# Refining a minibinder against an ABC transporter ATPase

The target is a protein from Sphingobacteriaceae annotated as an ABC transporter ATPase, and the sequence used here may be a single domain of it. The binding site lies toward its C-terminal end, where helices, strands and loops meet.

Target sequence: MHQFSETSRVWIFQADRELSPDEIKWAFPKLQGFINEWKAHGHALAAHTEIRYNRFIIVMVDEDNAAASGCSIDSLHRFMQEVEKALNVRLFDRLNIAYKENGKVVSVGHTAFEELLRSGRVTASTIVFNNLAATKKALDEDWEIPLVQSWHAQFFQ

Starting design: GLSRAQRRRLLRRLFPTMRLLTDEQMNEYIDIAEAWKEAKGNKERREEAVARMDEIIAEAKEAQ

Predicted structure:
Amino acid sequence: MHQFSETSRVWIFQADRELSPDEIKWAFPKLQGFINEWKAHGHALAAHTEIRYNRFIIVMVDEDNAAASGCSIDSLHRFMQEVEKALNVRLFDRLNIAYKENGKVVSVGHTAFEELLRSGRVTASTIVFNNLAATKKALDEDWEIPLVQSWHAQFFQ
Amino acid sequence: GLSRAQRRRLLRRLFPTMRLLTDEQMNEYIDIAEAWKEAKGNKERREEAVARMDEIIAEAKEAQ
């Protein structure tokens, strides 16, 4: 983390379920392998990957030397689609909303989230995940935020 | 922009649980939400703010 600038570019892929320890043991070496070979215009990208809460796959590029290209990003997405198929998990579902409940991260679809909000099980202070965070600074400071502060709140206006 | 009363009305419309709060509790909640924004980069202060927001809701639910 200290080795990456605050402007480093970030992608966050949220699984629609918690990944098991065995699934992470399978996936993480493949993620590392992908970023080790990841290039833009023939130049190696300075990249990092990690998995948080056994659910979020995070990829980061420090673009000080080489910036990710459109082709680079396309290859990242294709790789994540392969991970989706191998694990039978969705990584691109924008309607799957993750939140913290009783010290755990859980997720539900949009309609179920609306019911949780109506019943009061989810409130304005419930922590949600701003997966639109696109920089290291935003990931560090504005990724886990109260619902009242998030873009999610606008779905319910 | 919005007045304090307008903010209370909006939050009660968006978040049903806030309808349990008194105007005084709502004003405290709004102040804490602003303090959360101002504490950008200070993880401990942001966690304290969220904890206090949760306490206010819990207190209101308990009073029912």

The binder is a helical miniprotein of 64 residues, so every residue numbered above 100 below belongs to the target. Each mutant is made from, and compared with, the working design, meaning the best one so far. All structures and outcomes are computed, and none has been tested by experiment.

## L14M+D54S

With L14M+D54S, predicted affinity rises. In helix 1, M14 keeps the leucine's contact with target Q157 and also reaches A153. In helix 4, S54 only grazes target S125, to which the aspartate was hydrogen-bonded. Meanwhile, binder Y29 gains a hydrogen bond to S125, M53 shifts from S125 to P146, and I57 meets T123.

Broader packing may explain the gain, though neither substitution can be credited alone. Both enter the working design.

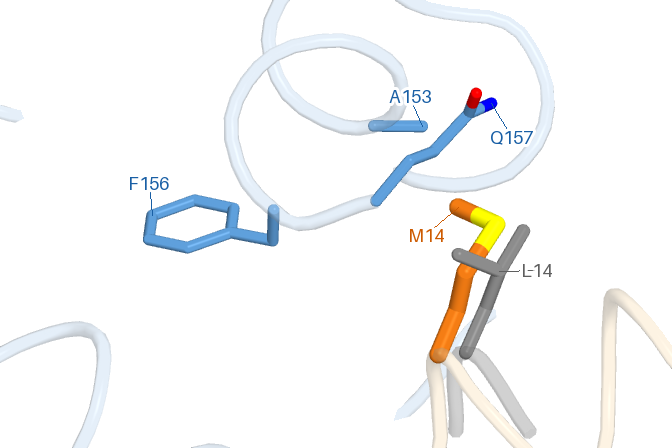
L14M is shown near target A153, F156 and Q157, with the old side chain gray, the new one orange and target residues blue. Only one of the repeated predictions is pictured each time, with dashes for its possible hydrogen bonds; the text goes by what most predictions agree on, which may be fewer bonds.

## M18W

M18W is expected to reduce affinity sharply. The methionine in helix 2 only brushes target A124, and with tryptophan the complex can no longer be modelled reliably. A light contact need not mean spare room, and the rigid indole is probably too bulky here. M18 stays.

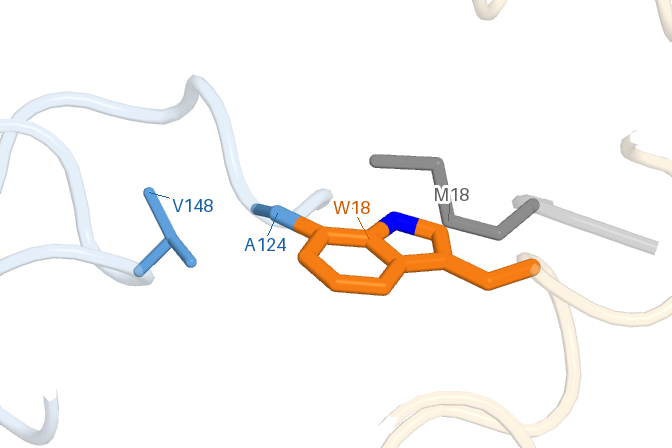
M18W is shown with target A124 and V148.

## F15Y

F15Y leaves predicted binding essentially unchanged. From a binder loop, F15 nestles among target L117, T123, A124, L147 and V148. Tyrosine keeps all of these except T123, while binder M14 loses A153. This mostly nonpolar patch seems to accept the hydroxyl without rewarding it, and phenylalanine is retained.

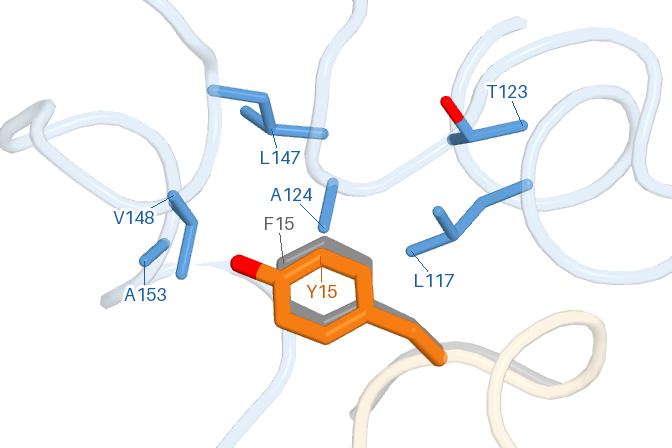
F15Y is shown among target L117, T123, A124, L147, V148 and A153.

## R46K

Predicted affinity falls steeply with R46K. The arginine in helix 4 donates a hydrogen bond to the backbone of target E141 and forms a salt bridge with D142. Lysine makes the same interactions, so the contacts do not explain the loss. Arginine's flat guanidinium group may simply hold both partners with better geometry. It remains in place.

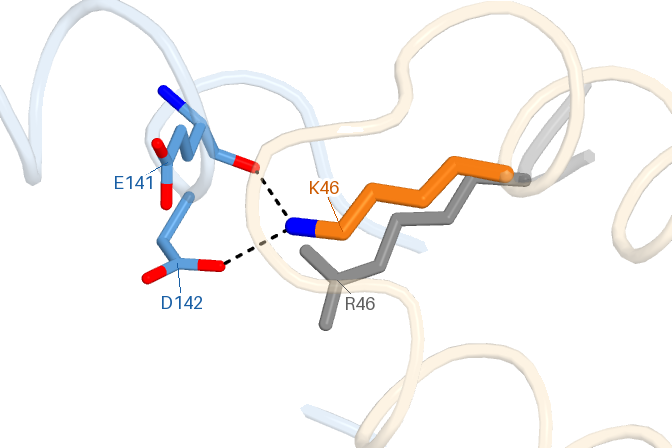
R46K is shown beside target E141 and D142.

## A33L

Predicted binding is improved by A33L. The alanine in helix 3 contributes only a backbone hydrogen bond to target Q149, whereas leucine lies against both V148 and Q149. The added nonpolar contact plausibly outweighs the loss of that bond and of binder Y29's contact with A124. A33L is carried forward.

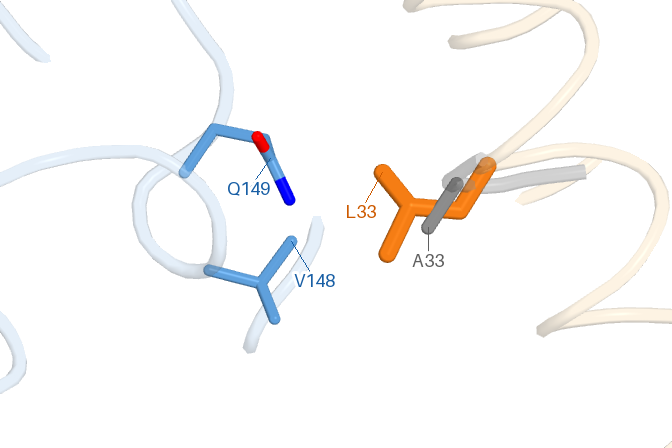
A33L is shown against target V148 and Q149.

## W36Y+K40H

W36Y+K40H is expected to reduce affinity greatly. In the working design, W36 in helix 3 covers target I145, P146 and Q149, while K40 in the following loop touches E141 and pairs with D142. The mutant has no dependable placement on the target. It both shrinks an aromatic surface and swaps a positive charge for a shorter, mostly neutral side chain, and either could matter. Neither is kept.

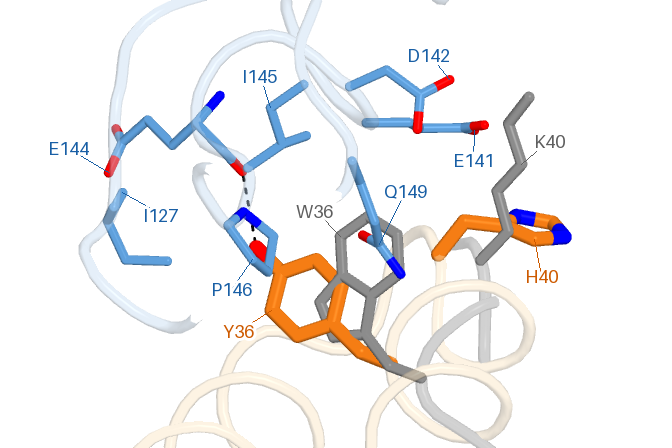
W36Y+K40H is shown with target residues including E141, D142, I145, P146 and Q149.

## R13K+Y29R

For R13K+Y29R, predicted binding is much reduced. R13 in helix 1 has no lasting contact with the target, but Y29 in helix 3 hydrogen-bonds to S125, including its backbone. The mutant's binding position is too uncertain to read contacts from. Replacing an interface ring with a flexible, charged chain is the likelier cause, although the pair cannot be separated. The working design stands.

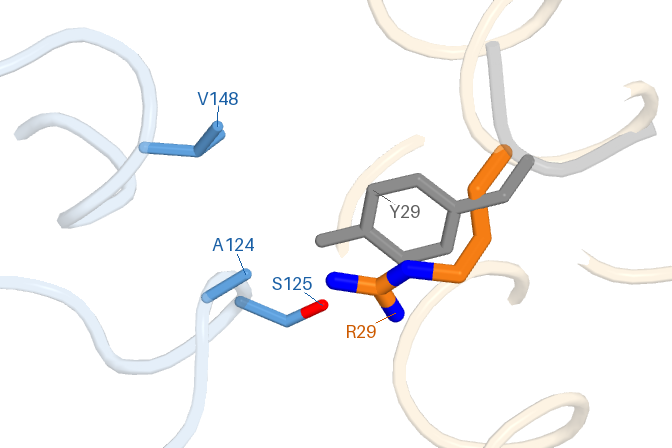
Y29R is shown near target A124, S125 and V148, with the mutant laid onto the earlier design's pose.

## P16I

P16I brings a large fall in predicted affinity. The proline, early in helix 2, rests against target L117 and R118, and the isoleucine mutant yields no trustworthy complex. Both residues are nonpolar, but proline also restricts the backbone and may set the turn that presents the neighboring F15. It is retained.

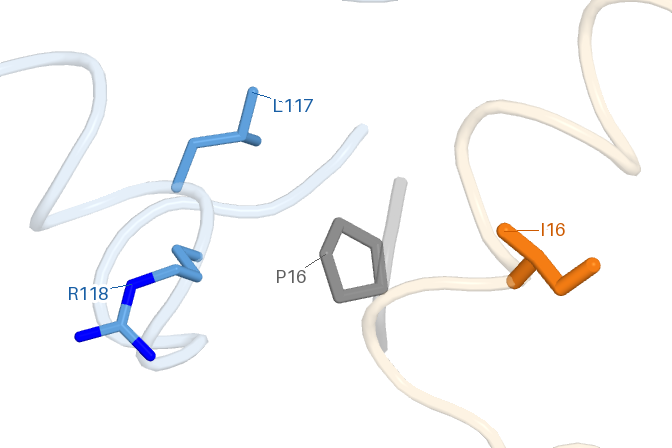
P16I is shown beside target L117 and R118, with the mutant laid onto the earlier design's pose.

## R13K+R46T

Predicted affinity drops heavily with R13K+R46T. Position 13 still does not engage the target, and the short, neutral T46 loses arginine's links to E141 and D142. Binder W36 also loses I145 and K37 loses Q149, while M14 and F15 pick up W151. Given the R46K result, removing that arginine is the probable cause. The mutant is set aside.

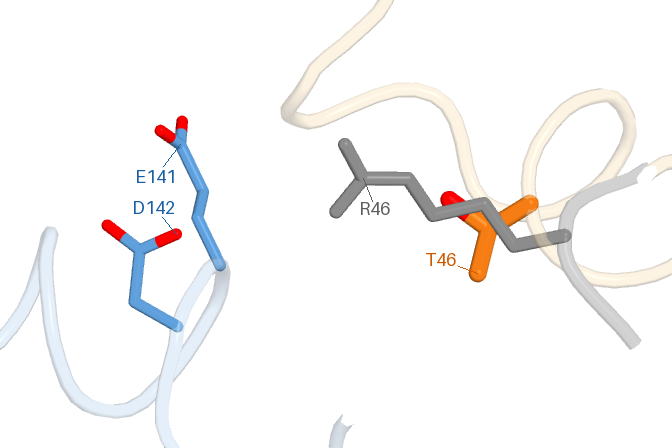
R46T is shown with target E141 and D142.

## I32T

With I32T, predicted binding is about the same. Neither side chain at this helix 3 position makes a persistent target contact, which likely explains why added polarity matters so little. The working design keeps I32.

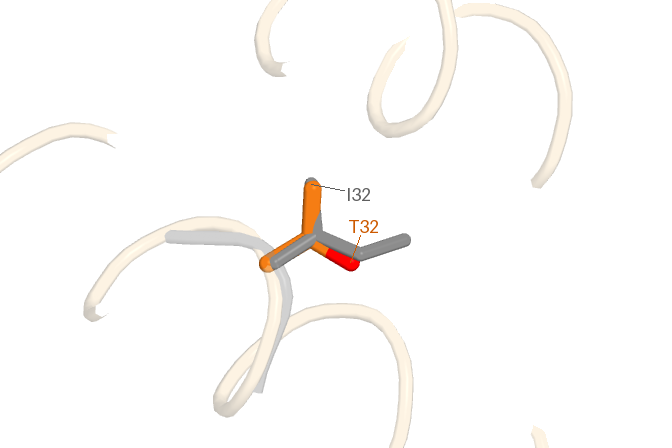
I32T is shown with no target residue close enough to be drawn.

## W36V+M53H

W36V+M53H is expected to reduce affinity severely. Binder W36 and M53 both touch target P146, and W36 also spans I145 and Q149. No convincing bound arrangement emerges for the mutant. Valine is much smaller than tryptophan and histidine more polar than methionine, so either or both may spoil this nonpolar packing. Both are dropped.

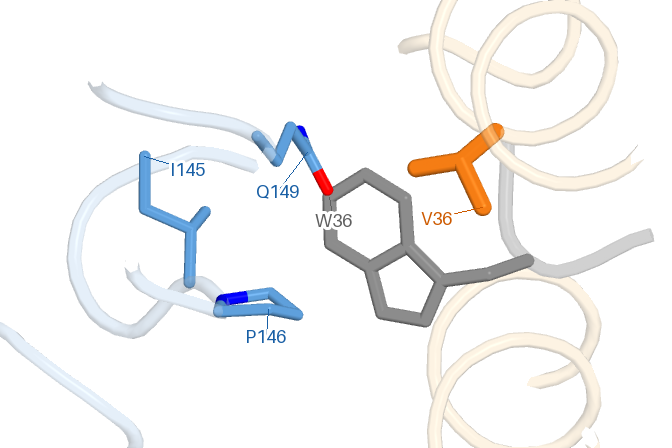
W36V is shown near target I145, P146 and Q149.

## M53A

Predicted binding is strongly reduced by M53A. Alanine cannot reach target P146 and only skims S125. Binder T17 and I57 also lose T123, and R46 loses its salt bridge to D142, although Y29 regains A124. Such scattered changes suggest that methionine's bulk helps seat the whole binder, and it stays.

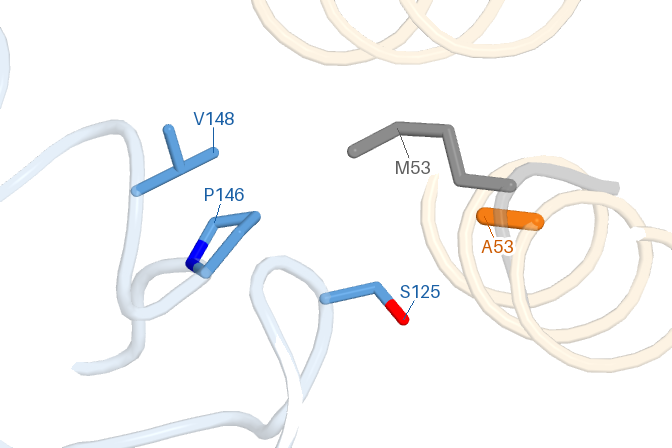
M53A is shown with target S125, P146 and V148.

## L10R+Y29F

L10R+Y29F is expected to enhance affinity. In helix 1, L10 has no consistent target contact, and R10 only just reaches Q157. F29 gives up the tyrosine's hydrogen bonds to target S125 and leans against A124, while binder S54 now hydrogen-bonds to S125.

Position 29 may therefore need a ring more than a hydroxyl, which also fits the result with arginine there. The share due to L10R is unknown, and both substitutions join the working design.

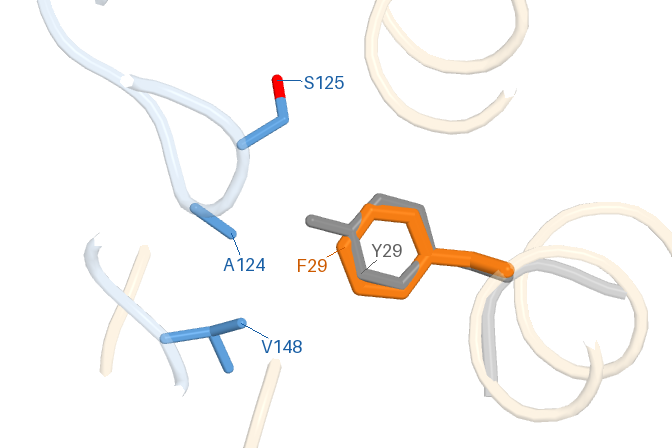
Y29F is shown beside target A124, S125 and V148.

## W36Y+K61Q

W36Y+K61Q makes little difference to predicted binding. Y36 keeps target P146 and Q149 but loses I145, and Q61 in helix 4 preserves the lysine's hydrogen bond to the G120 backbone. Binder F29 loses A124, and K40 loses its packing against E141.

Tyrosine thus seems tolerable at 36. That points to K40H in the earlier W36Y+K40H mutant, though the backgrounds differ. Neither substitution is adopted.

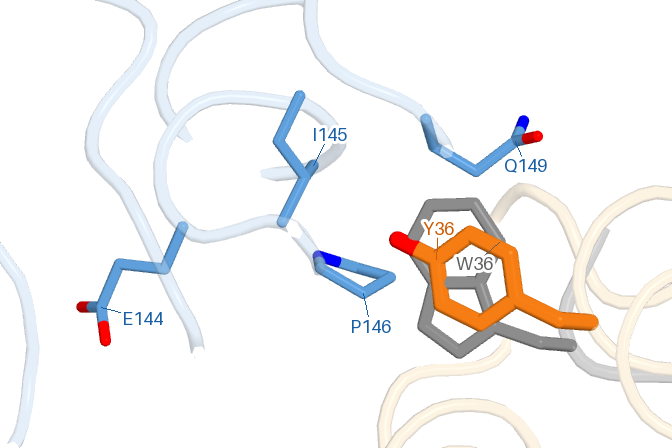
W36Y is shown with target E144, I145, P146 and Q149.

## V50I

Predicted binding holds level with V50I. Both side chains at this helix 4 position touch target I127 and P146. Binder M53 loses its own contact with P146, so the extra carbon may just redistribute the packing. V50 is kept.

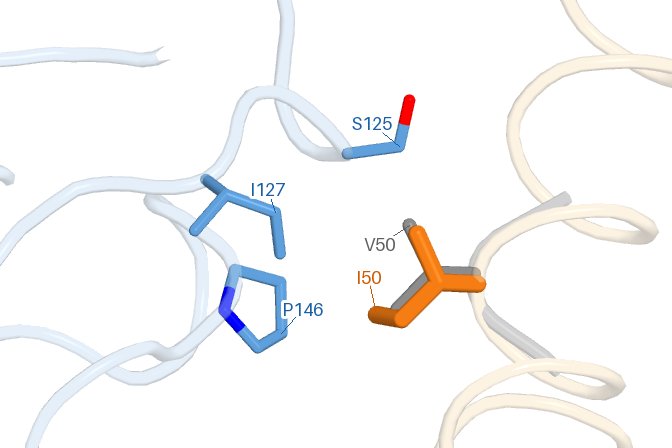
V50I is shown near target S125, I127 and P146.

## F15L+K37L

With F15L+K37L, predicted affinity falls a long way. L15 keeps target A124, L147 and V148 but trades L117 and T123 for W151. In helix 3, L37 touches Q149 just as the lysine does.

Binder helix 1 appears to shift: R7 meets F156, R10 meets F155, and M14 leaves A153 and Q157 for W151. Binder T17 also loses T123. These changes implicate position 15, without clearing K37L, and neither is carried forward.

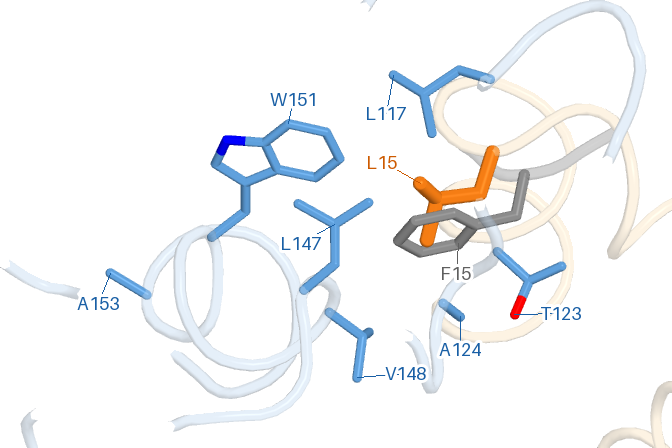
F15L is shown among target L117, T123, A124, L147, V148, W151 and A153.

## F15M

F15M reduces predicted binding. Methionine holds target A124, L147 and V148 and gains A153, but lets go of L117 and T123. Binder M14 loses A153 and T17 loses T123, while M18 settles against A124. Phenylalanine and tyrosine both reach L117, whereas leucine and methionine do not, suggesting that an aromatic ring spans this patch best. F15 stays.

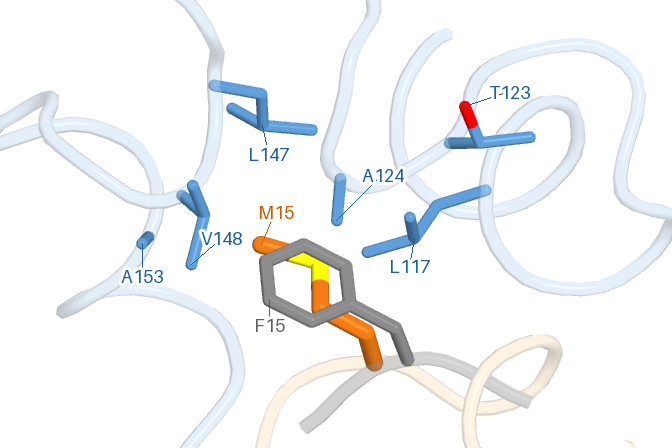
F15M is shown among target L117, T123, A124, L147, V148 and A153.

## The resulting design

The best design overall carries L10R+L14M+Y29F+A33L+D54S. Its predicted binding is far better than that of the starting design, and its interface is modelled with confidence.

Final design: GLSRAQRRRRLRRMFPTMRLLTDEQMNEFIDILEAWKEAKGNKERREEAVARMSEIIAEAKEAQ

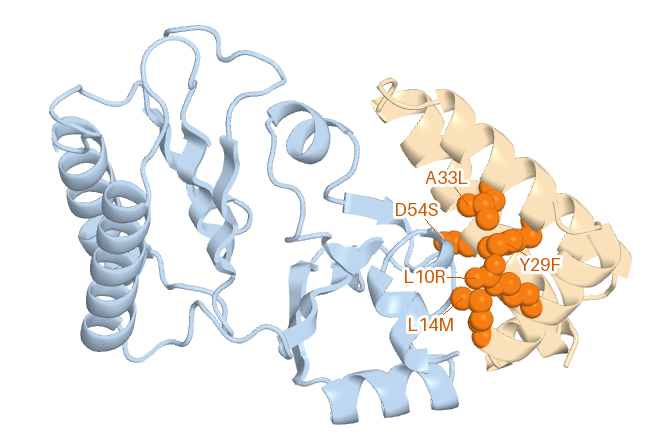
The whole final complex is shown with the target pale blue, the binder pale orange and the side chains that differ from the start as orange spheres.

## What this target wants from a binder

The predictions favor broad nonpolar packing. Over target L117, A124, L147 and V148, they call for an aromatic ring at binder position 15, supported by proline at 16 and leucine at 33. Around target P146, they favor a large aromatic at 36, valine or isoleucine at 50 and methionine at 53. M14 and F29 add packing against target A153 and A124, though each arrives with a partner substitution.

At the acidic edge formed by target E141 and D142, the models prefer arginine specifically at 46, and probably lysine at 40. Binder S54 and K61 supply hydrogen bonds to target S125 and G120, with glutamine apparently serving as well at 61.

The predictions argue against tryptophan at 18, an aliphatic chain at 15, isoleucine at 16, alanine at 53 and lysine at 46, even though it keeps the charge. On evidence from paired substitutions only, they also discourage arginine at 29, valine at 36, histidine at 40 or 53 and threonine at 46.